# Reading a nanobody interface, one step at a time

The target, a polymerase nucleotidyl transferase domain-containing protein from Cyanophyceae: MRKLDALKLVKSHQEELQKLGVKSLNLFGSVARDQANSQSDVDILVELDESIGFFDFFRIKHYLEDLFQCPVDLGTVDALKEHLRQPILEEAIHVF

The starting nanobody: EVQLVESGGGLVQAGGSLRLSCVASGITEDLEAMAWYRQPPGNERDWVATIIGDDPTYADSVKGRFTVSRDNAKNTLYLQMNSLEPEDTATYYCWDLEDSIWGQGTLVTVSS

The predicted pose of the binder on its target:
């Protein structure tokens, strides 16, 4: 998936993602570097409402996978290990 | 080669306003996806706003006070900053998300 296409797709569905409990969304990895191919996963970091439970996380993941028509590697900013935080956040594209 | 130059920073009293500009040169495509970030002294770079097409989004800390706009005829991205607070003191950077190019930054200092 092209970087700009991913950005536009997420942005056009921002309201629905926010209704699902997504407070913010970042793209990172090969899509963010514009190096993705047809076999690439989309790497996404989100911040979630505090009320979001375990099942809601997988619902968001499935929504994003349906939106992108490919696998999504979904994580949360809070779950990032300290040593990975700086490198990932430096390349991440904050969509909303 | 794409280059971004930020300007409009300076010293302003709390409650004041500033308008930052980011002029792009060497553009191969339009400025479809752009962002503003800021780096407070001695701290990490923080997200301020992203604009894709004509649809801006803002960090909660600046929502309602900052406005992003652009003029594609001038290849310029703007950040209108109102009701400035000392916590807004930072070097402000624009970022071309499509080309992954950063500007050199413009310093904003908000005094109390």
């Amino acid at each position: 998936m092209r970087k700009l296409d991913a950005l536009k797709l997420v942005k056009s569905h921002q309201e629905e993602l926010q209704k699902l409990g997504v407070k913010s969304l970042n793209l990172f990895g090969s899509v963010a570097r514009d190096q993705a191919n047809s076999q690439s996963d989309v790497d996404i970091l989100v911040e979630l409402d505090e009320s979001i439970g375990f099942f809601d996380f997988f619902r968001i993941k499935h929504y994003l996978e349906d939106l992108f028509q490919c696998p999504v590697d979904l994580g949360t900013v809070d779950a990032l290990k300290e040593h990975l935080r700086q490198p990932i956040l430096e390349e991440a594209i904050h969509v909303f | 080669e794409v280059q971004l130059v930020e300007s409009g920073g300076g010293l302003v009293q709390a409650g004041g306003s500033l308008r930052l500009s980011c002029v792009a040169s060497g553009i191969t495509e339009d400025l479809e996806a752009m962002a503003w970030y800021r780096q407070p002294p001695g701290n990490e770079r923080d997200w301020v706003a992203t604009i894709i097409g004509d649809d801006p989004t803002y960090a909660d800390s600046v929502k309602g006070r900052f406005t992003v706009s652009r003029d594609n005829a001038k290849n310029t991205l703007y950040l209108q900053m109102n009701s400035l607070e000392p916590e807004d003191t930072a070097t402000y950077y624009c970022w071309d998300l499509e080309d992954s190019i950063w500007g050199q930054g413009t310093l904003v200092t908000v005094s109390s």

The site has two main parts. A helical stretch of the target presents Lys3, Lys8, Lys11 and Gln14 alongside the hydrophobic Leu4 and Leu7, while a strand runs from Ile93 to Phe96. Numbering is sequential along each chain and follows no antibody scheme.

Every structure and binding outcome here comes from computation, and none has been measured. Each step changes the incumbent, the best design so far, and is judged against it.

## 1. What does p.Glu32Val + p.Thr57Glu + p.Ser100Trp do?

Each binder CDR is involved. Glu32 in CDR1 packs against target Leu4 and Lys8 and forms a salt bridge with the latter. Thr57 in CDR2 rests on target Phe96, and Ser100 in CDR3 hydrogen-bonds to target Lys3.

Predicted affinity falls sharply, and the incumbent stays. The variant has no reliable pose. Valine cannot keep the salt bridge, which may matter, but the three changes cannot be separated.

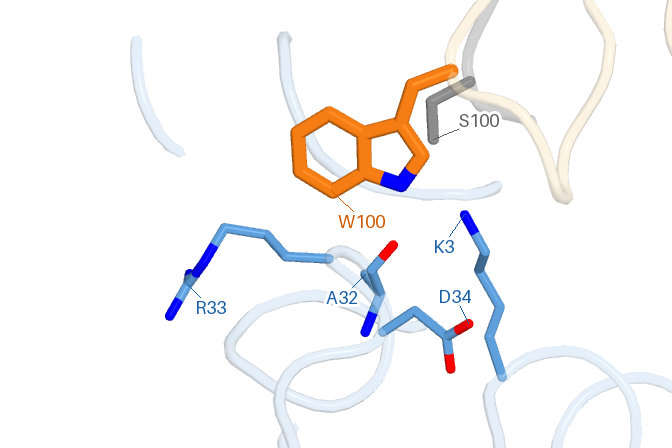
p.Ser100Trp laid onto the earlier pose near target Lys3, Ala32, Arg33 and Asp34, with the old side chain gray, the new one orange and target residues blue. These views use one predicted model apiece and draw its polar contacts as dashes; the text counts only contacts that most of the models share.

## 2. How does p.Ala33Met + p.Thr50Val + p.Ile52Tyr fare?

Binder Ala33 in CDR1 grazes target Leu4 and Leu7. In CDR2, Thr50 hydrogen-bonds to the backbone of target His94, and Ile52 lies against target Leu7 and Lys11.

The result is a large predicted loss, so nothing is kept. No trustworthy pose emerges. Valine lacks threonine's hydroxyl, and the two larger side chains may crowd the helix.

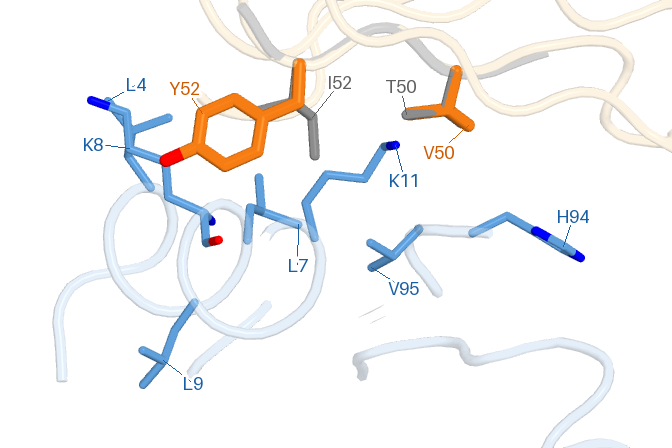
p.Ile52Tyr and p.Thr50Val laid onto the earlier pose, with target Leu7, Lys11, His94 and Val95.

## 3. What comes of p.Glu32Asp + p.Ile52Val + p.Thr57Ser?

Each side chain loses one carbon. Beforehand, binder Glu32 contacts target Leu4 and Lys8, Ile52 contacts Leu7 and Lys11, and Thr57 contacts Phe96.

This variant is expected to be a stronger binder and becomes the incumbent. Asp32 keeps the Leu4 contact and the Lys8 salt bridge, while Val52 packs against Lys8 and Lys11. Ser57 stays on Phe96 and adds hydrogen bonds to target Lys11 and Gln14. Those bonds are a plausible cause, though the credit belongs to the set.

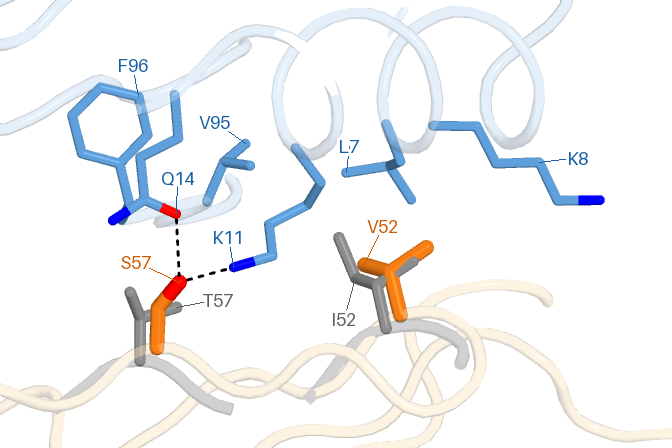
p.Thr57Ser and p.Ile52Val among target Leu7, Lys8, Lys11, Gln14 and Phe96.

## 4. Does p.Leu97Ile make a difference?

Binder Leu97, in CDR3, now touches target Leu7 and Ile93 and makes a backbone hydrogen bond to target Lys3.

Predicted binding is improved, and Ile97 is carried forward. It keeps the Lys3 bond and the Ile93 contact but leaves Leu7. Binder Trp95 now also packs against Ile93, while Val52 slips off Lys8. Branching closer to the backbone may help CDR3 settle against the strand.

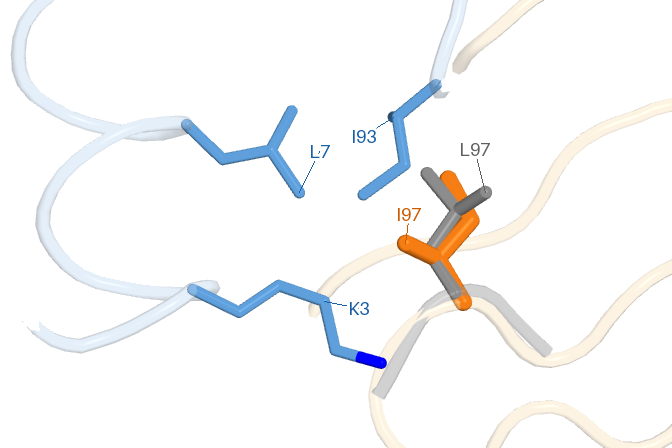
p.Leu97Ile with target Lys3, Leu7 and Ile93.

## 5. What happens with p.Val52Phe?

Binder Val52 currently packs only against target Lys11. Phenylalanine puts an aromatic ring in its place.

The change is expected to hurt badly, and valine stays. Phe52 reaches target Leu7, Lys11 and Val95, so contacts alone do not explain the result. The ring may be too bulky to sit comfortably between helix and strand.

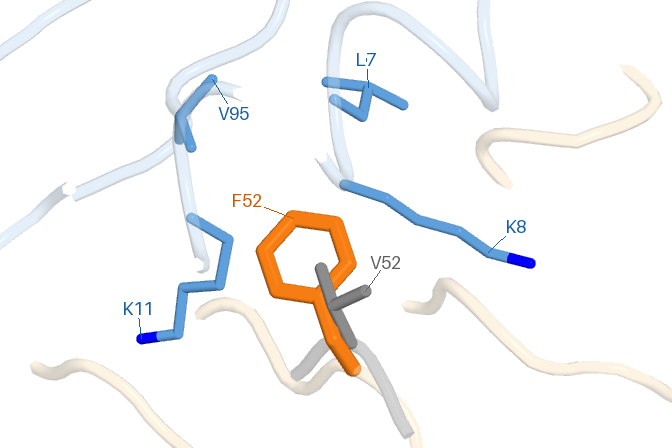
p.Val52Phe with target Leu7, Lys8, Lys11 and Val95.

## 6. And with p.Val52Ile?

This restores the starting residue where binder Val52 meets target Lys11.

Predicted binding is essentially unchanged, so the incumbent holds. Ile52 touches target Leu7, Lys8 and Lys11, with no evident benefit from the extra reach. Either branched side chain seems to fit, which suggests that the predicted gain in step 3 owes more to the other two changes.

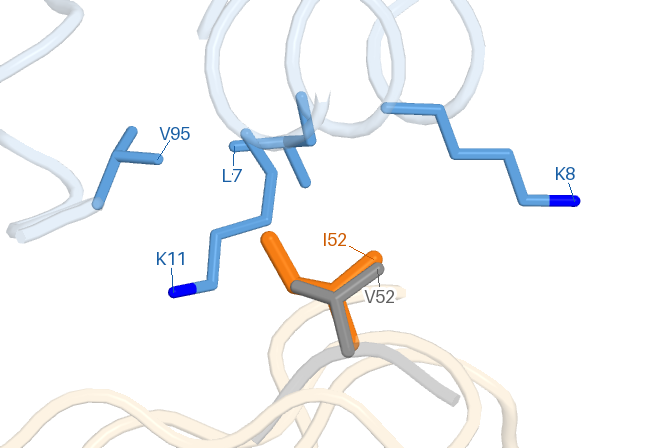
p.Val52Ile with target Leu7, Lys8, Lys11 and Val95.

## 7. Where does p.Asp32Tyr + p.Ala33Trp + p.Ile97Leu lead?

Binder Asp32 touches target Leu4 and pairs with Lys8, while Ala33 only brushes Leu4 and Leu7. Binder Ile97 contacts target Lys3 and Ile93.

The variant is expected to be a much weaker binder and is dropped. Its pose is uncertain. Leu97 was workable earlier, so suspicion falls mainly on the two aromatics, which remove an acid and add considerable bulk beside the helix.

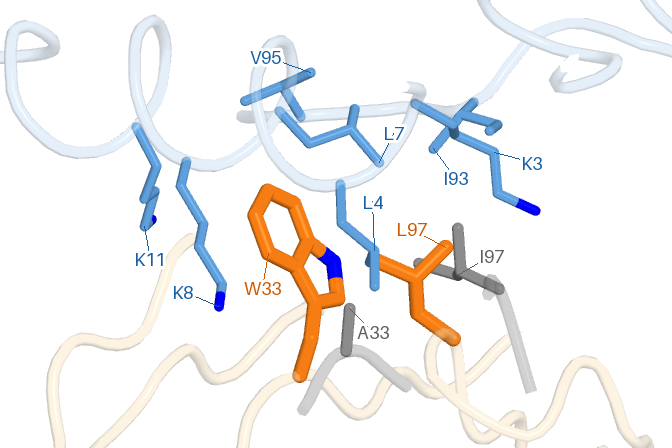
p.Ile97Leu and p.Ala33Trp with target Lys3, Leu4, Leu7 and Ile93.

## 8. What is the effect of p.Ser100Asp?

Binder Ser100 hydrogen-bonds to target Lys3, and the change puts a negative charge there.

Predicted affinity holds about level, and the change is not adopted. Asp100 makes no lasting contact with the target. The serine's bond appears dispensable, and placing an acid near a lysine does not guarantee a salt bridge.

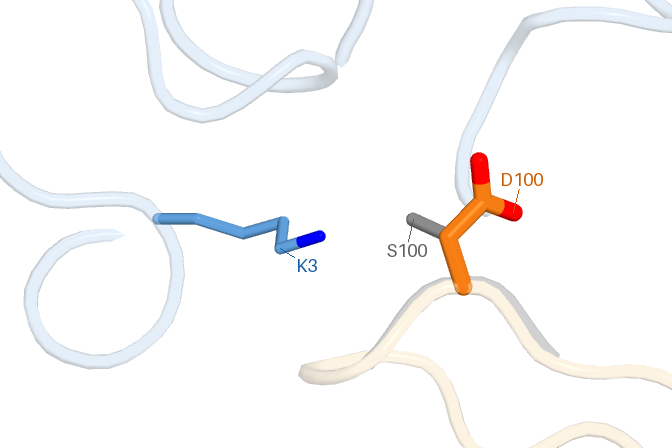
p.Ser100Asp beside target Lys3.

## 9. What about p.Gly53Glu + p.Ser100Asp?

Binder Gly53, in CDR2, has no stable contact with the target. Ser100 still has its bond to target Lys3.

The pair brings a predicted gain, and both changes enter the incumbent. Glu53 packs against target Lys8 and forms a salt bridge with it, while Val52 picks up Leu7 and Lys8. Asp100 again has no steady partner and was neutral alone, so Glu53 probably deserves the credit. Lys8 now sits between two binder acids, Asp32 and Glu53.

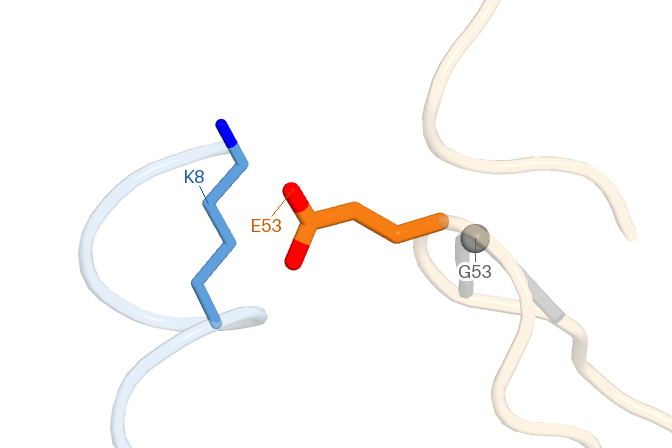
p.Gly53Glu beside target Lys8.

## 10. How does p.Asp30Gly + p.Asp32Glu + p.Val52Ile compare?

Binder Asp30, in CDR1, makes no regular target contact. Asp32 engages target Leu4 and Lys8, and Val52 lies against Leu7, Lys8 and Lys11.

There is no clear shift in predicted binding, and the incumbent remains. Gly30 stays out of the interface, and Glu32 and Ile52 reproduce their predecessors' contacts, although binder Asp55 loses a backbone hydrogen bond to Lys11. Preserving charge at 32 and branched hydrophobic character at 52 seems to be enough.

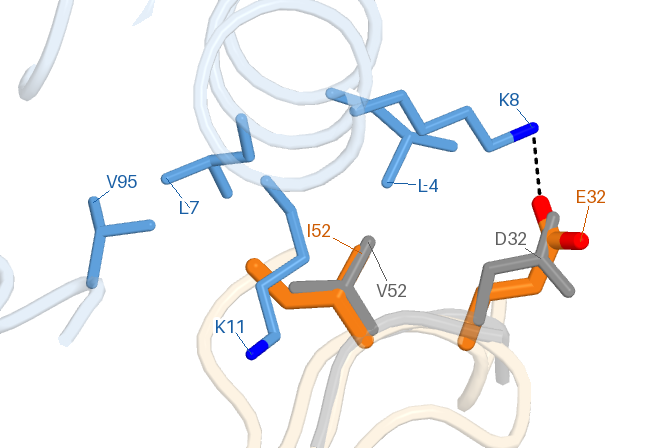
p.Val52Ile and p.Asp32Glu with target Leu4, Leu7, Lys8 and Lys11.

## 11. Does p.Glu29Asp matter?

Binder Glu29, in CDR1, has no consistent partner on the target.

Predicted affinity stays about the same, and Glu29 is retained. Asp29 finds no partner either, so shortening this acid probably alters little that the target encounters.

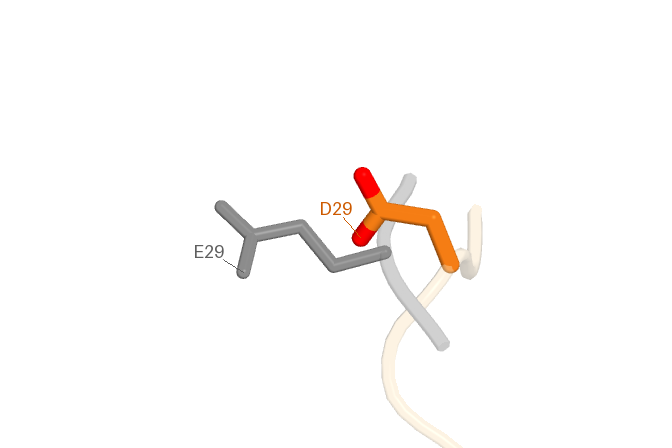
p.Glu29Asp, with no target residue close enough to be drawn.

## 12. What follows from p.Val52Arg + p.Asp55Glu?

Binder Val52 packs against target Leu7, Lys8 and Lys11. Nearby in CDR2, Asp55 holds Lys11 through packing, a salt bridge and a backbone hydrogen bond.

Predicted binding is greatly reduced, and both changes are discarded. The variant cannot be placed with confidence. A long, positive arginine between two target lysines is the likelier problem, though Glu55 is not tested alone.

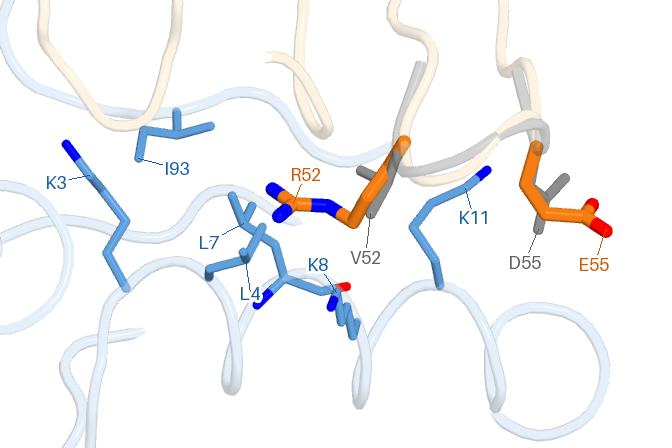
p.Val52Arg and p.Asp55Glu laid onto the earlier pose, with target Leu7, Lys8 and Lys11.

## 13. What does p.Val52Thr do?

Threonine has nearly valine's shape, with a hydroxyl replacing one methyl. The binder valine it replaces touches target Leu7, Lys8 and Lys11.

Predicted affinity falls steeply, so Val52 stays. Thr52 keeps both lysines but loses Leu7, and binder Asp55 loses its backbone bond to Lys11. That bond also vanished in step 10 without apparent cost, so the likelier cause is a polar group among the leucine and the lysines' hydrocarbon stems.

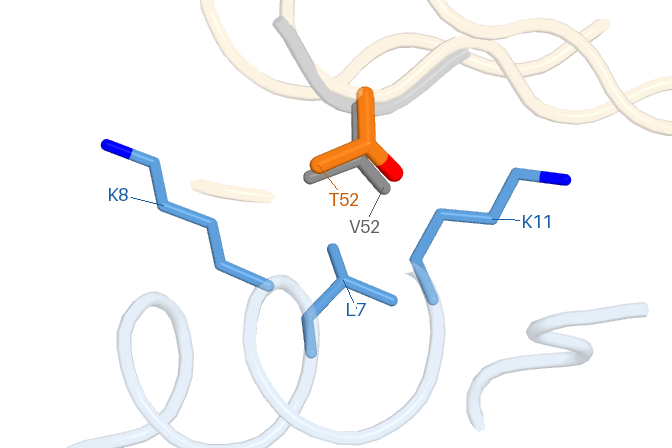
p.Val52Thr with target Leu7, Lys8 and Lys11.

## 14. And p.Val52Ala?

Alanine remains nonpolar but lacks the branches with which binder Val52 meets target Leu7, Lys8 and Lys11.

A large predicted loss leaves the incumbent in place. Ala52 hardly reaches Leu7. Binder Ile97 gains contact with that leucine, but Asp32 leaves target Leu4 and Glu53 loses its salt bridge to Lys8. Position 52 seems to need enough volume to support the contacts around it.

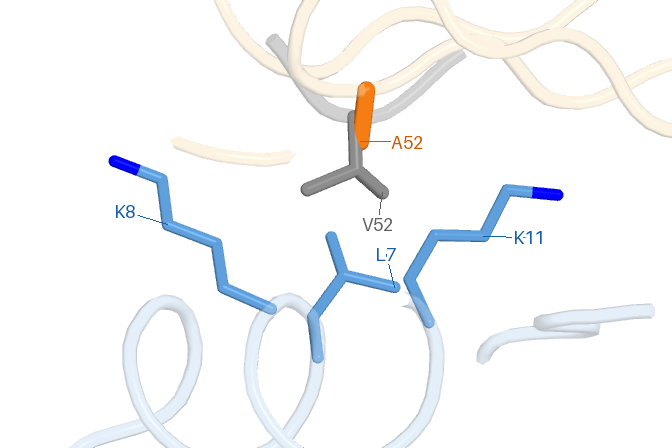
p.Val52Ala with target Leu7, Lys8 and Lys11.

## 15. How does p.Ile97Pro fare?

Binder Ile97 packs against target Ile93, and its backbone hydrogen-bonds to target Lys3.

The change is expected to hurt considerably and is not kept. Pro97 preserves both contacts, while the neighbouring binder Glu98 comes away from target Leu4. That only partly explains so large an effect. Proline's ring may force CDR3 into a less suitable shape.

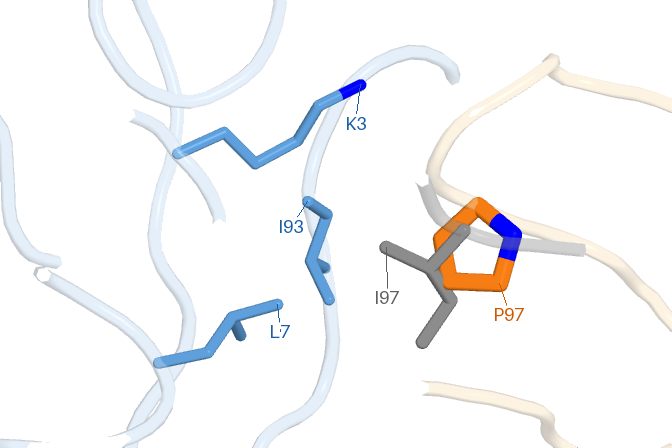
p.Ile97Pro with target Lys3, Leu7 and Ile93.

## 16. What comes of p.Ala33Val + p.Asp55Trp + p.Pro56Trp?

Binder Ala33 skims target Leu4 and Leu7. Asp55 packs, pairs and hydrogen-bonds with target Lys11, which the adjacent Pro56 touches only lightly.

This is expected to be a far weaker binder, and the incumbent stands. Val33 packs against Leu4, Trp55 lies on Lys11 without the salt bridge or backbone bond, and Trp56 scarcely touches it. Elsewhere, binder Ser57 trades its bond to Gln14 for one to the Val95 backbone and Ile97 gains packing on Lys3, while Asp32 leaves Leu4 and Val52 leaves Leu7. Losing the charge pair plausibly contributes, but no change is isolated.

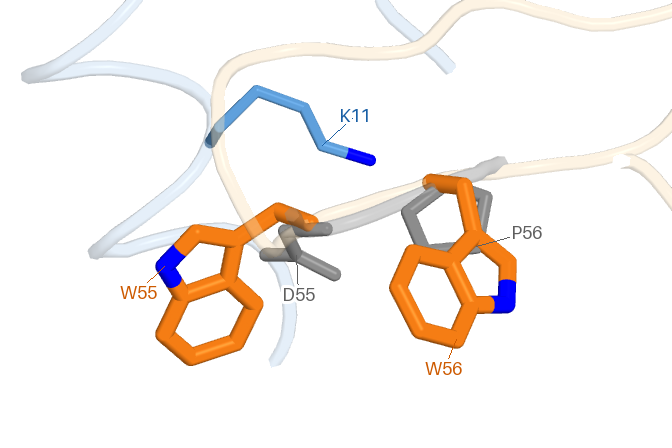
p.Asp55Trp and p.Pro56Trp beside target Lys11.

## What this target wants from a binder

The best design overall comes from step 9: EVQLVESGGGLVQAGGSLRLSCVASGITEDLDAMAWYRQPPGNERDWVATIVEDDPSYADSVKGRFTVSRDNAKNTLYLQMNSLEPEDTATYYCWDIEDDIWGQGTLVTVSS

It carries p.Glu32Asp + p.Ile52Val + p.Gly53Glu + p.Thr57Ser + p.Leu97Ile + p.Ser100Asp. Its modelled interface is confident, and it is expected to be a much stronger binder than the starting nanobody.

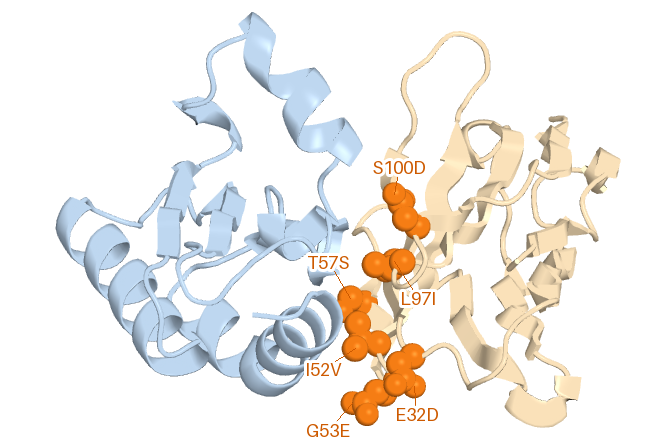
The final complex, with the target pale blue, the binder pale orange and side chains that differ from the start as orange spheres.

Along the helix, the predictions favor acids that reach the lysines: binder Asp or Glu at 32 and Glu53 for target Lys8, and Asp55 for target Lys11. Between those lysines, binder position 52 needs a medium, branched hydrophobe, Val or Ile. Ser57 belongs to the favored set, bonding to target Lys11 and Gln14.

Along the strand, the predictions favor Ile at binder position 97, which joins Trp95 against target Ile93. The best design also keeps framework Trp47 on target His94 and Phe96, Thr50 bonded to the His94 backbone, and the backbones of 97 and 98 bonded to target Lys3. Binder positions 29, 30 and 100 tolerate the conservative or small replacements Asp, Gly and Asp, respectively.

The predictions argue against an aromatic, polar or undersized residue at binder position 52, and against proline at 97. They also disfavor enlarging Ala33 or removing the acids at 32 and 55, though that evidence comes only from combined changes.